# Reading the interface between a minibinder and a Nocardia cupin

The starting design was an 84-residue minibinder with three helices, set against a cupin from Nocardia.

Target sequence: MAKRVRPPDALGIDITGRIPGLGTTVVGPDEAEWRPAPGAPERSFEMAPLIGSYLRPEFYACYARWYPGWMSAPHTYEVDRFAVVSSGVWTVGAGAEIDLAQTIPMRAGEFSVRRAGTPHYDGALPEATEPAVFVLFGMGPAVPALADSSDSIYVRL

Starting design: GRSREEEDEIEARVEEALIELKKIERDPKLGKDKAARELGDEILRKYSAYADAGDDDEDDEELLEALLEALERFPERIRELRRQ

The predicted pose of the binder on its target:
Amino acid sequence: MAKRVRPPDALGIDITGRIPGLGTTVVGPDEAEWRPAPGAPERSFEMAPLIGSYLRPEFYACYARWYPGWMSAPHTYEVDRFAVVSSGVWTVGAGAEIDLAQTIPMRAGEFSVRRAGTPHYDGALPEATEPAVFVLFGMGPAVPALADSSDSIYVRL
Amino acid sequence: GRSREEEDEIEARVEEALIELKKIERDPKLGKDKAARELGDEILRKYSAYADAGDDDEDDEELLEALLEALERFPERIRELRRQ
Repeated sequence: MAKRVRPPDALGIDITGRIPGLGTTVVGPDEAEWRPAPGAPERSFEMAPLIGSYLRPEFYACYARWYPGWMSAPHTYEVDRFAVVSSGVWTVGAGAEIDLAQTIPMRAGEFSVRRAGTPHYDGALPEATEPAVFVLFGMGPAVPALADSSDSIYVRL
Repeated sequence: GRSREEEDEIEARVEEALIELKKIERDPKLGKDKAARELGDEILRKYSAYADAGDDDEDDEELLEALLEALERFPERIRELRRQ
């Protein structure tokens, strides 16, 4: 009896013609199944699952994107969070309070790790002309813990 | 099987529950960090069991029912955790 293929693992996109073969899958951002992240306002933060689930104790990978003017509130994870930027400018900060003057703009090909237990925040500045798109991966479960009493991780800048 | 939209909704409910439990876990006034973590672990186990089951798995509906029951009872469980 075949095990359930979770929606993130199922990919939902038929791209086998690009690399047909046993277990090889190729997905670009234009083919990915984008959906709003849980609880995310319209056109703020979206994800497109690739492998696994960040909520489970397993390896996961997904595309993620921030639309201009949106950022996460400062938060921590109990696991490391890895990312590589695909396009646009992904803006990352460290600390328990957003300070846009102390952020680092990341561009395509650049890699980031937000180490377990350290407060950080990330997003796309209002001045951006396109979404910040990146591949997010790591070992789950990756559940955010807000660094203060904020009610939402999604901040409109 | 369930539609993509239904799976997305289940996943969102699970994540919202886990985030809320982290708020309780980290609130020093409540003193409920262990209980909040245990409830979060329960929800994660039920979600993982459901997610690992295939559409043709004979246990699929029972696993979904157990997960949904935990999520439906979640507001009451949260109120209990927030009581002094």

All structures and binding changes described here came from computer prediction, not from experiment.

The binder's first helix ran along the target's surface. Its Arg4 and Asp8 formed salt bridges with target Glu33 and Arg35, its Glu15 lay against target Pro38, Tyr54 and Leu55, and its Lys22 paired with target Glu78. The second helix reached target Pro141 and Arg56.

Each candidate carried mutations in the binder and was compared with the parent, the best design up to that point.

## 1. Positions 22 and 60

Changing lysine 22 to methionine and aspartate 60 to glutamine was predicted to destabilize the complex severely. In the parent, Lys22 paired with target Glu78 and rested on target Ala145, while Asp60 paired with target Arg4. Neutral replacements cannot form salt bridges, which may explain why the candidate had no reliable placement.

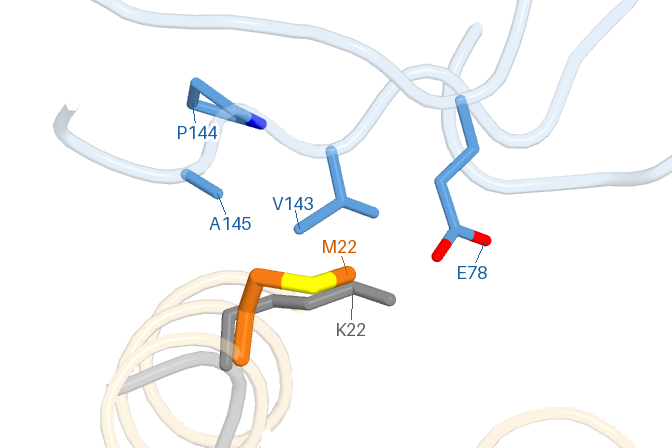
Lysine 22 (old side chain, gray) to methionine (new, orange), with target Glu78, Val143, Pro144 and Ala145 in blue. These views use one predicted model apiece and draw its polar contacts as dashes; some don't hold up in repeat predictions, and the text doesn't count them.

## 2. Positions 16, 22 and 58

With glutamate 16 to lysine, lysine 22 to glutamine and glutamate 58 to aspartate, predicted affinity was lower. The binder's position became uncertain. Glu16 had only grazed target Gly39 and Glu58 had no lasting contact, so suspicion fell on position 22, where glutamine offered no charge to match target Glu78.

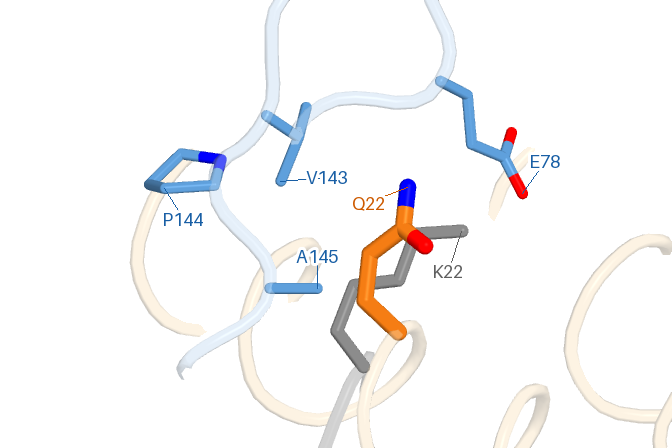
Lysine 22 to glutamine, beside target Glu78, Val143, Pro144 and Ala145.

## 3. Positions 2, 4 and 18

A candidate combining arginine 2 to histidine, arginine 4 to asparagine and leucine 18 to lysine was predicted to bind far more weakly. No dependable arrangement emerged. Any relief of repulsion between binder Arg2 and target Arg4 was probably outweighed by removing the salt bridge to target Glu33, or by putting a charge where Leu18 had covered nonpolar target Val143.

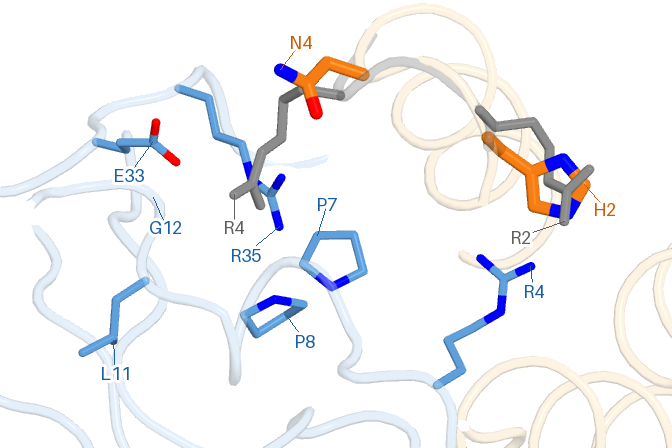
Arginine 4 to asparagine and arginine 2 to histidine, overlaid on the parent's pose near target Arg4, Pro8, Glu33 and Arg35.

## 4. Positions 15 and 68

Glutamate 15 to phenylalanine, together with leucine 68 to phenylalanine, was predicted to improve binding. Glu15 had hydrogen-bonded to target Tyr54, but its charge sat among largely nonpolar side chains. Phe15 lay against target Pro38, Tyr54 and Pro144, surroundings well suited to an aromatic ring. The binder shifted, and its Glu11 took over hydrogen bonding to Tyr54.

Position 68 made no steady target contact in either form, so Phe15 was the likelier cause, though it was not tested alone. This candidate became the parent.

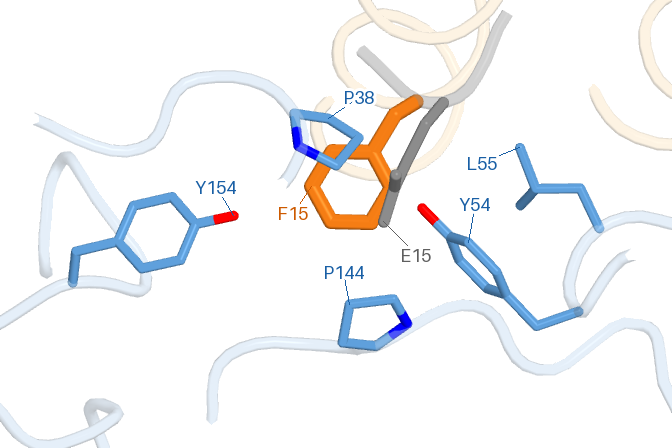
Glutamate 15 to phenylalanine, among target Pro38, Tyr54, Leu55 and Pro144.

## 5. Positions 11, 12 and 51

Predicted affinity was much lower after glutamate 11 to glutamine, alanine 12 to proline and alanine 51 to isoleucine. Gln11 lost the hydrogen bond to target Tyr54 and only brushed target Pro38. Proline lacks a backbone amide hydrogen, so Pro12 may also have distorted the first helix. Ile51 leaned on target Arg56, as alanine had.

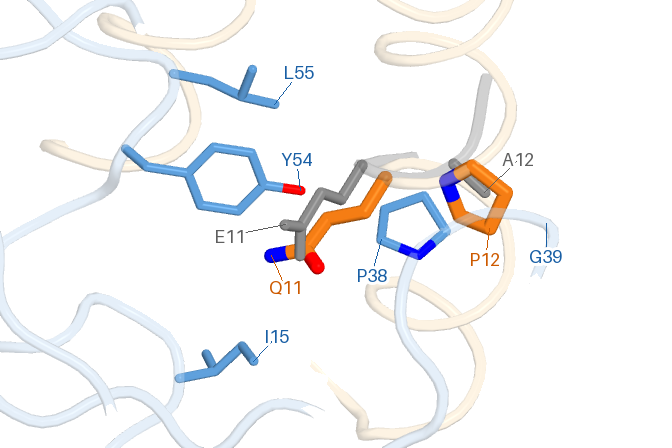
Glutamate 11 to glutamine and alanine 12 to proline, near target Pro38, Gly39, Tyr54 and Leu55.

## 6. Positions 4, 11 and 25

Arginine 4 to valine, glutamate 11 to alanine and glutamate 25 to lysine were together expected to reduce affinity sharply. The candidate could not be placed with confidence. Val4 could not form a salt bridge with target Glu33, nor could Ala11's side chain hydrogen-bond to target Tyr54. These losses may have overwhelmed any benefit of removing Glu25's negative charge near target Glu78.

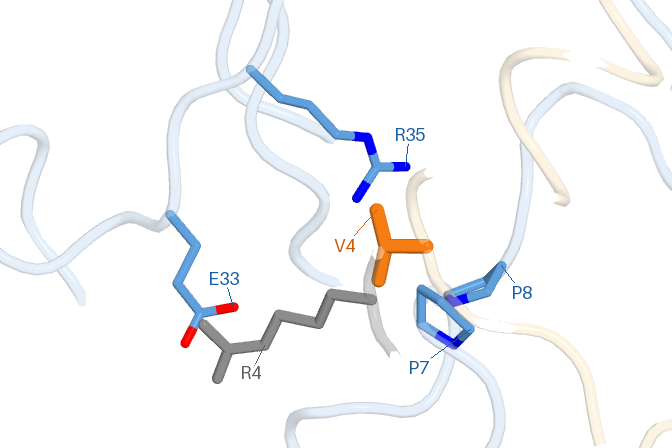
Arginine 4 to valine, near target Pro7, Pro8, Glu33 and Arg35.

## 7. Positions 25 and 48

The pairing of glutamate 25 to arginine with serine 48 to alanine was predicted to impair binding greatly. The binding arrangement was left unresolved. Ala48 lacked the hydroxyl that had bonded to target Arg56, yet Arg25 might have been expected to suit nearby target Glu78. The contacts did not explain so large a drop.

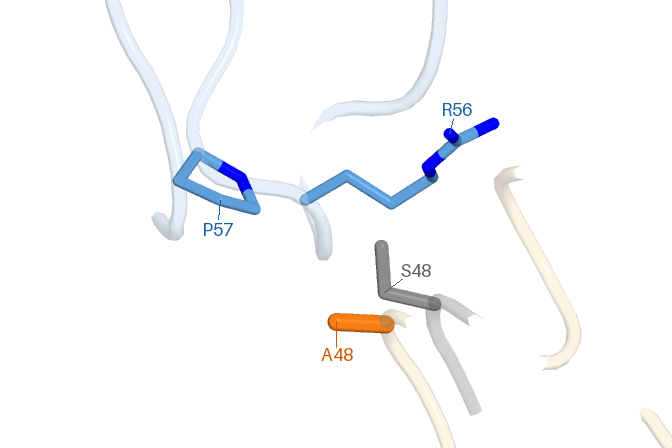
Serine 48 to alanine, overlaid on the parent's pose beside target Arg56 and Pro57.

## 8. Positions 8, 26 and 48

Aspartate 8 to threonine, arginine 26 to phenylalanine and serine 48 to methionine left predicted affinity essentially unchanged. Thr8 gave up the salt bridge to target Arg35. Phe26 lost the hydrogen bond to target Thr76 but lay against target Glu78 and Ala145, and Met48 packed against target Arg56 instead of hydrogen-bonding to it.

The binder moved, gaining contacts with target Leu146, Asp148 and Ser150 while its Tyr47 and Ala51 left Arg56. Gains and losses apparently balanced, and the parent was kept.

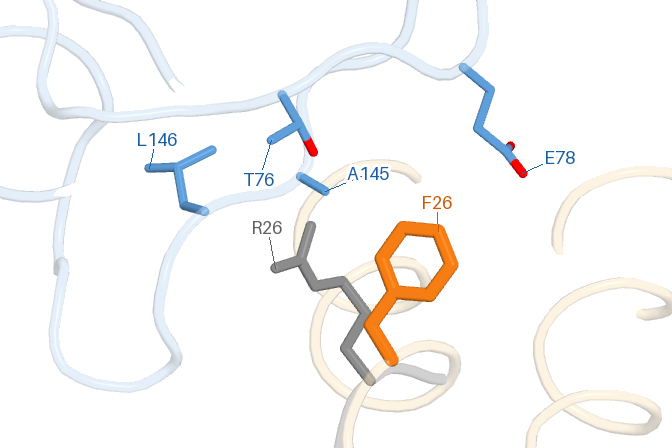
Arginine 26 to phenylalanine, beside target Thr76, Glu78, Ala145 and Leu146.

## 9. Positions 22, 26 and 47

The candidate bearing lysine 22 to alanine, arginine 26 to asparagine and tyrosine 47 to aspartate was predicted to bind much more weakly. It found no convincing placement. Ala22 could not pair with target Glu78, Asn26 had less reach toward target Thr76, and Asp47 lacked the ring that had covered target Leu55 and Arg56. Their separate effects could not be distinguished.

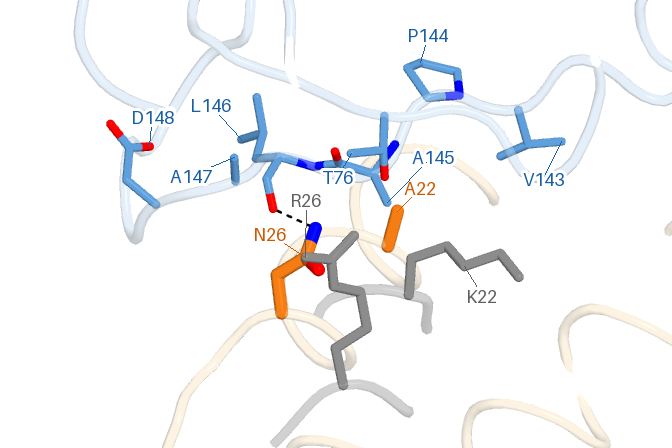
Arginine 26 to asparagine and lysine 22 to alanine, near target Thr76, Val143, Pro144 and Ala145.

## 10. Positions 4, 15 and 52

Taken together, arginine 4 to tyrosine, phenylalanine 15 to leucine and aspartate 52 to histidine were predicted to destabilize the complex. Tyr4 still touched target Glu33, but without a salt bridge, and His52 likewise lost the charge pairing with target Arg56. Leu15 kept target Pro38 but let go of Tyr54 and Pro144, suggesting that it was too small to span this patch.

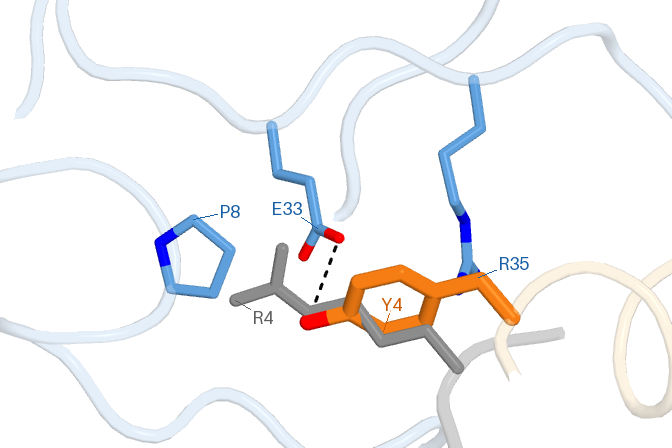
Arginine 4 to tyrosine, beside target Pro8, Glu33 and Arg35.

## 11. Positions 8, 16 and 74

Predicted affinity was higher with aspartate 8 to tyrosine, glutamate 16 to leucine and phenylalanine 74 to leucine. Tyr8 traded a salt bridge for packing against target Arg35, whose flat, charged tip can suit an aromatic ring, and binder Glu5 supplied a replacement salt bridge. Leu16 settled on target Pro38 and Gly39, where glutamate had made no lasting contact. Position 74 stayed out of the interface.

Binder Val14 also gained target Leu55, while Ser48 lost its hydrogen bond to target Arg56. Broader nonpolar contact plausibly explained the gain, and all three mutations passed into the new parent.

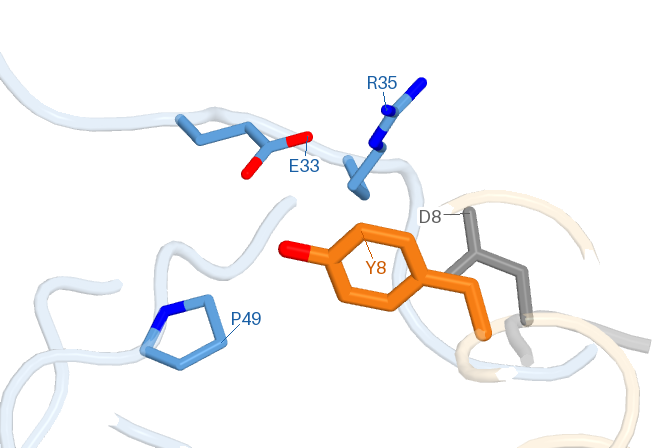
Aspartate 8 to tyrosine, near target Glu33, Arg35 and Pro49.

## 12. Positions 4 and 11

Mutating arginine 4 to glutamate and glutamate 11 to phenylalanine was expected to reduce affinity. Glu4 found a salt bridge with target Arg35 but now faced the like charge of target Glu33, its former partner. Phe11 spread over target Pro38, Tyr54 and Leu55, where glutamate had packed only against Tyr54. The binder shifted, and the added packing apparently did not compensate for the other changes.

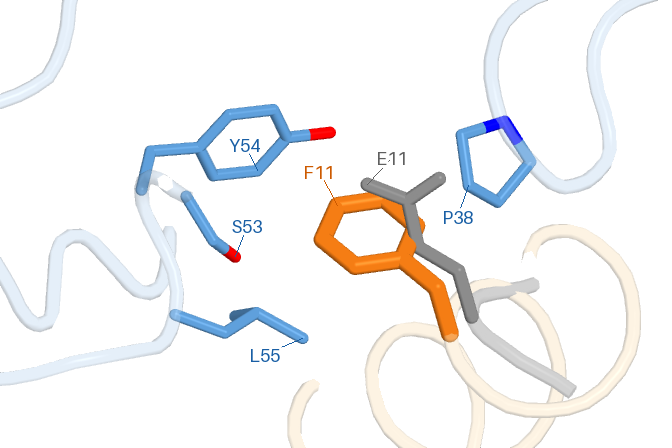
Glutamate 11 to phenylalanine, among target Pro38, Ser53, Tyr54 and Leu55.

## 13. Positions 7 and 37

With glutamate 7 to arginine and arginine 37 to leucine, the binder was predicted to bind more weakly. Glu7 had no steady partner, and Arg7 merely skimmed target Ile15. Leu37 lost the salt bridge to target Glu78 and gained nothing in return, a possible reason for the decline.

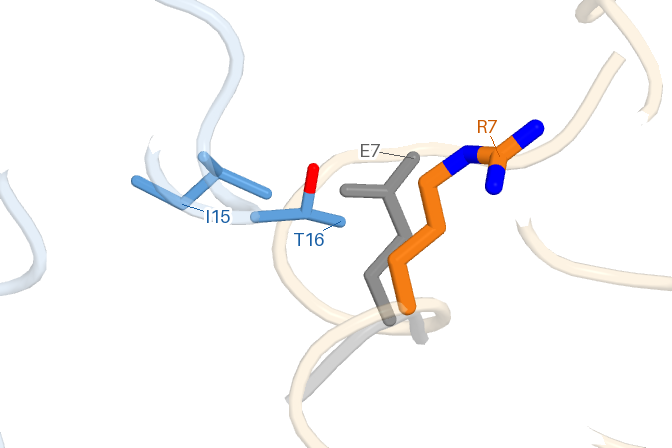
Glutamate 7 to arginine, near target Ile15 and Thr16.

## 14. Positions 19, 26 and 44

Isoleucine 19 to valine, arginine 26 to asparagine and leucine 44 to tyrosine were jointly predicted to stabilize the complex. Val19 kept target Pro144 and added Ile153. Tyr44 stayed on target Pro141 and formed a hydrogen bond to the backbone of target Leu55, which leucine's side chain could not do.

Asn26 lost the hydrogen bond to target Thr76, and binder Arg37 lost its salt bridge to target Glu78, so neither was indispensable here. Binder Glu25 also no longer crowded Glu78. No single mutation could be credited, and all three were carried forward in the new parent.

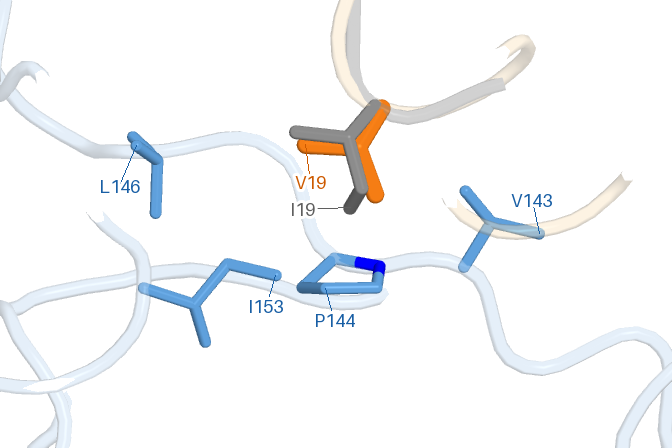
Isoleucine 19 to valine, among target Val143, Pro144, Leu146 and Ile153.

## 15. Positions 4, 15 and 47

Arginine 4 to tyrosine, phenylalanine 15 to leucine and tyrosine 47 to methionine were predicted to impair binding severely. The candidate had no trustworthy pose. In the parent, Arg4 paired with target Glu33 and bonded to the backbone of target Pro8, Phe15 reached from target Pro38 to Ile153, and Tyr47 covered target Leu55 and Arg56. The first two mutations had also appeared in candidate 10, and the steeper fall might reflect the loss of Tyr47 or the different parent.

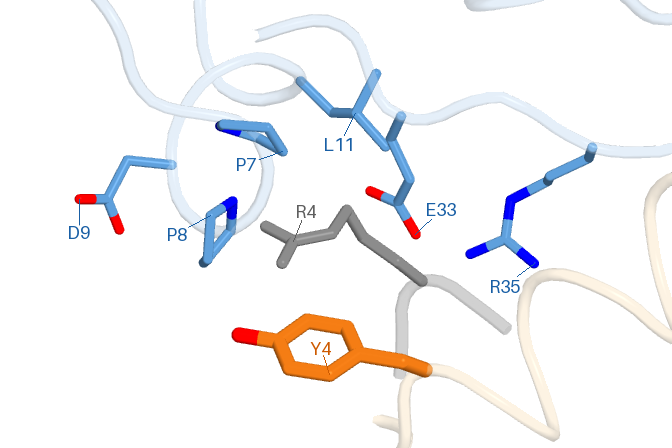
Arginine 4 to tyrosine, overlaid on the parent's pose near target Pro8, Leu11, Glu33 and Arg35.

## What the predictions favored

Candidate 14 was the best overall, combining its own mutations with those of candidates 4 and 11. Its interface was modelled with confidence, and it was predicted to bind far more tightly than the starting design.

Final design: GRSREEEYEIEARVFLALVELKKIENDPKLGKDKAARELGDEIYRKYSAYADAGDDDEDDEELLEALFEALERLPERIRELRRQ

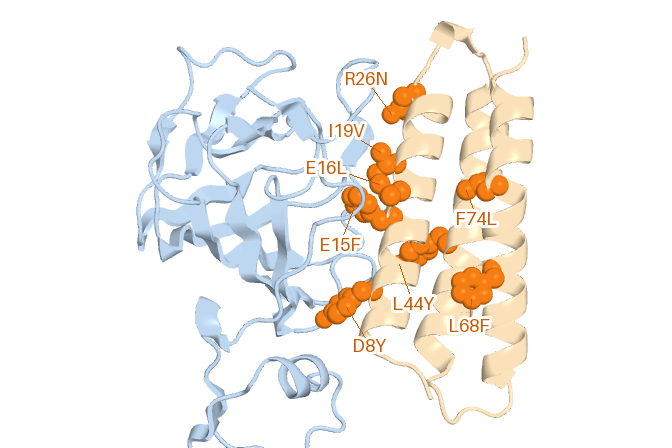
The final complex, with the target pale blue, the binder pale orange and side chains that differ from the start as orange spheres.

The predictions favored a nonpolar center on the binder's first helix. Phenylalanine at 15 spanned target Pro38, Tyr54, Leu55, Pro144 and Ile153, flanked by the binder's aliphatic Val14, Leu16, Leu18 and Val19. Tyrosines suited positions 8, 44 and 47, where rings could lie against target arginine or proline and, at 44, a hydroxyl could reach the target's backbone.

Around that center, they favored long, positive side chains at binder positions 4 and 22, facing target Glu33 and Glu78. The best design also retained Glu11, hydrogen-bonded to target Ser53, and Asp52, paired with target Arg56. Every candidate that replaced one of these four had lower predicted affinity, although always alongside other mutations. With the same caveat, the predictions argued against shrinking Phe15, removing the ring at 47, placing a charge at 18 or putting proline within the first helix.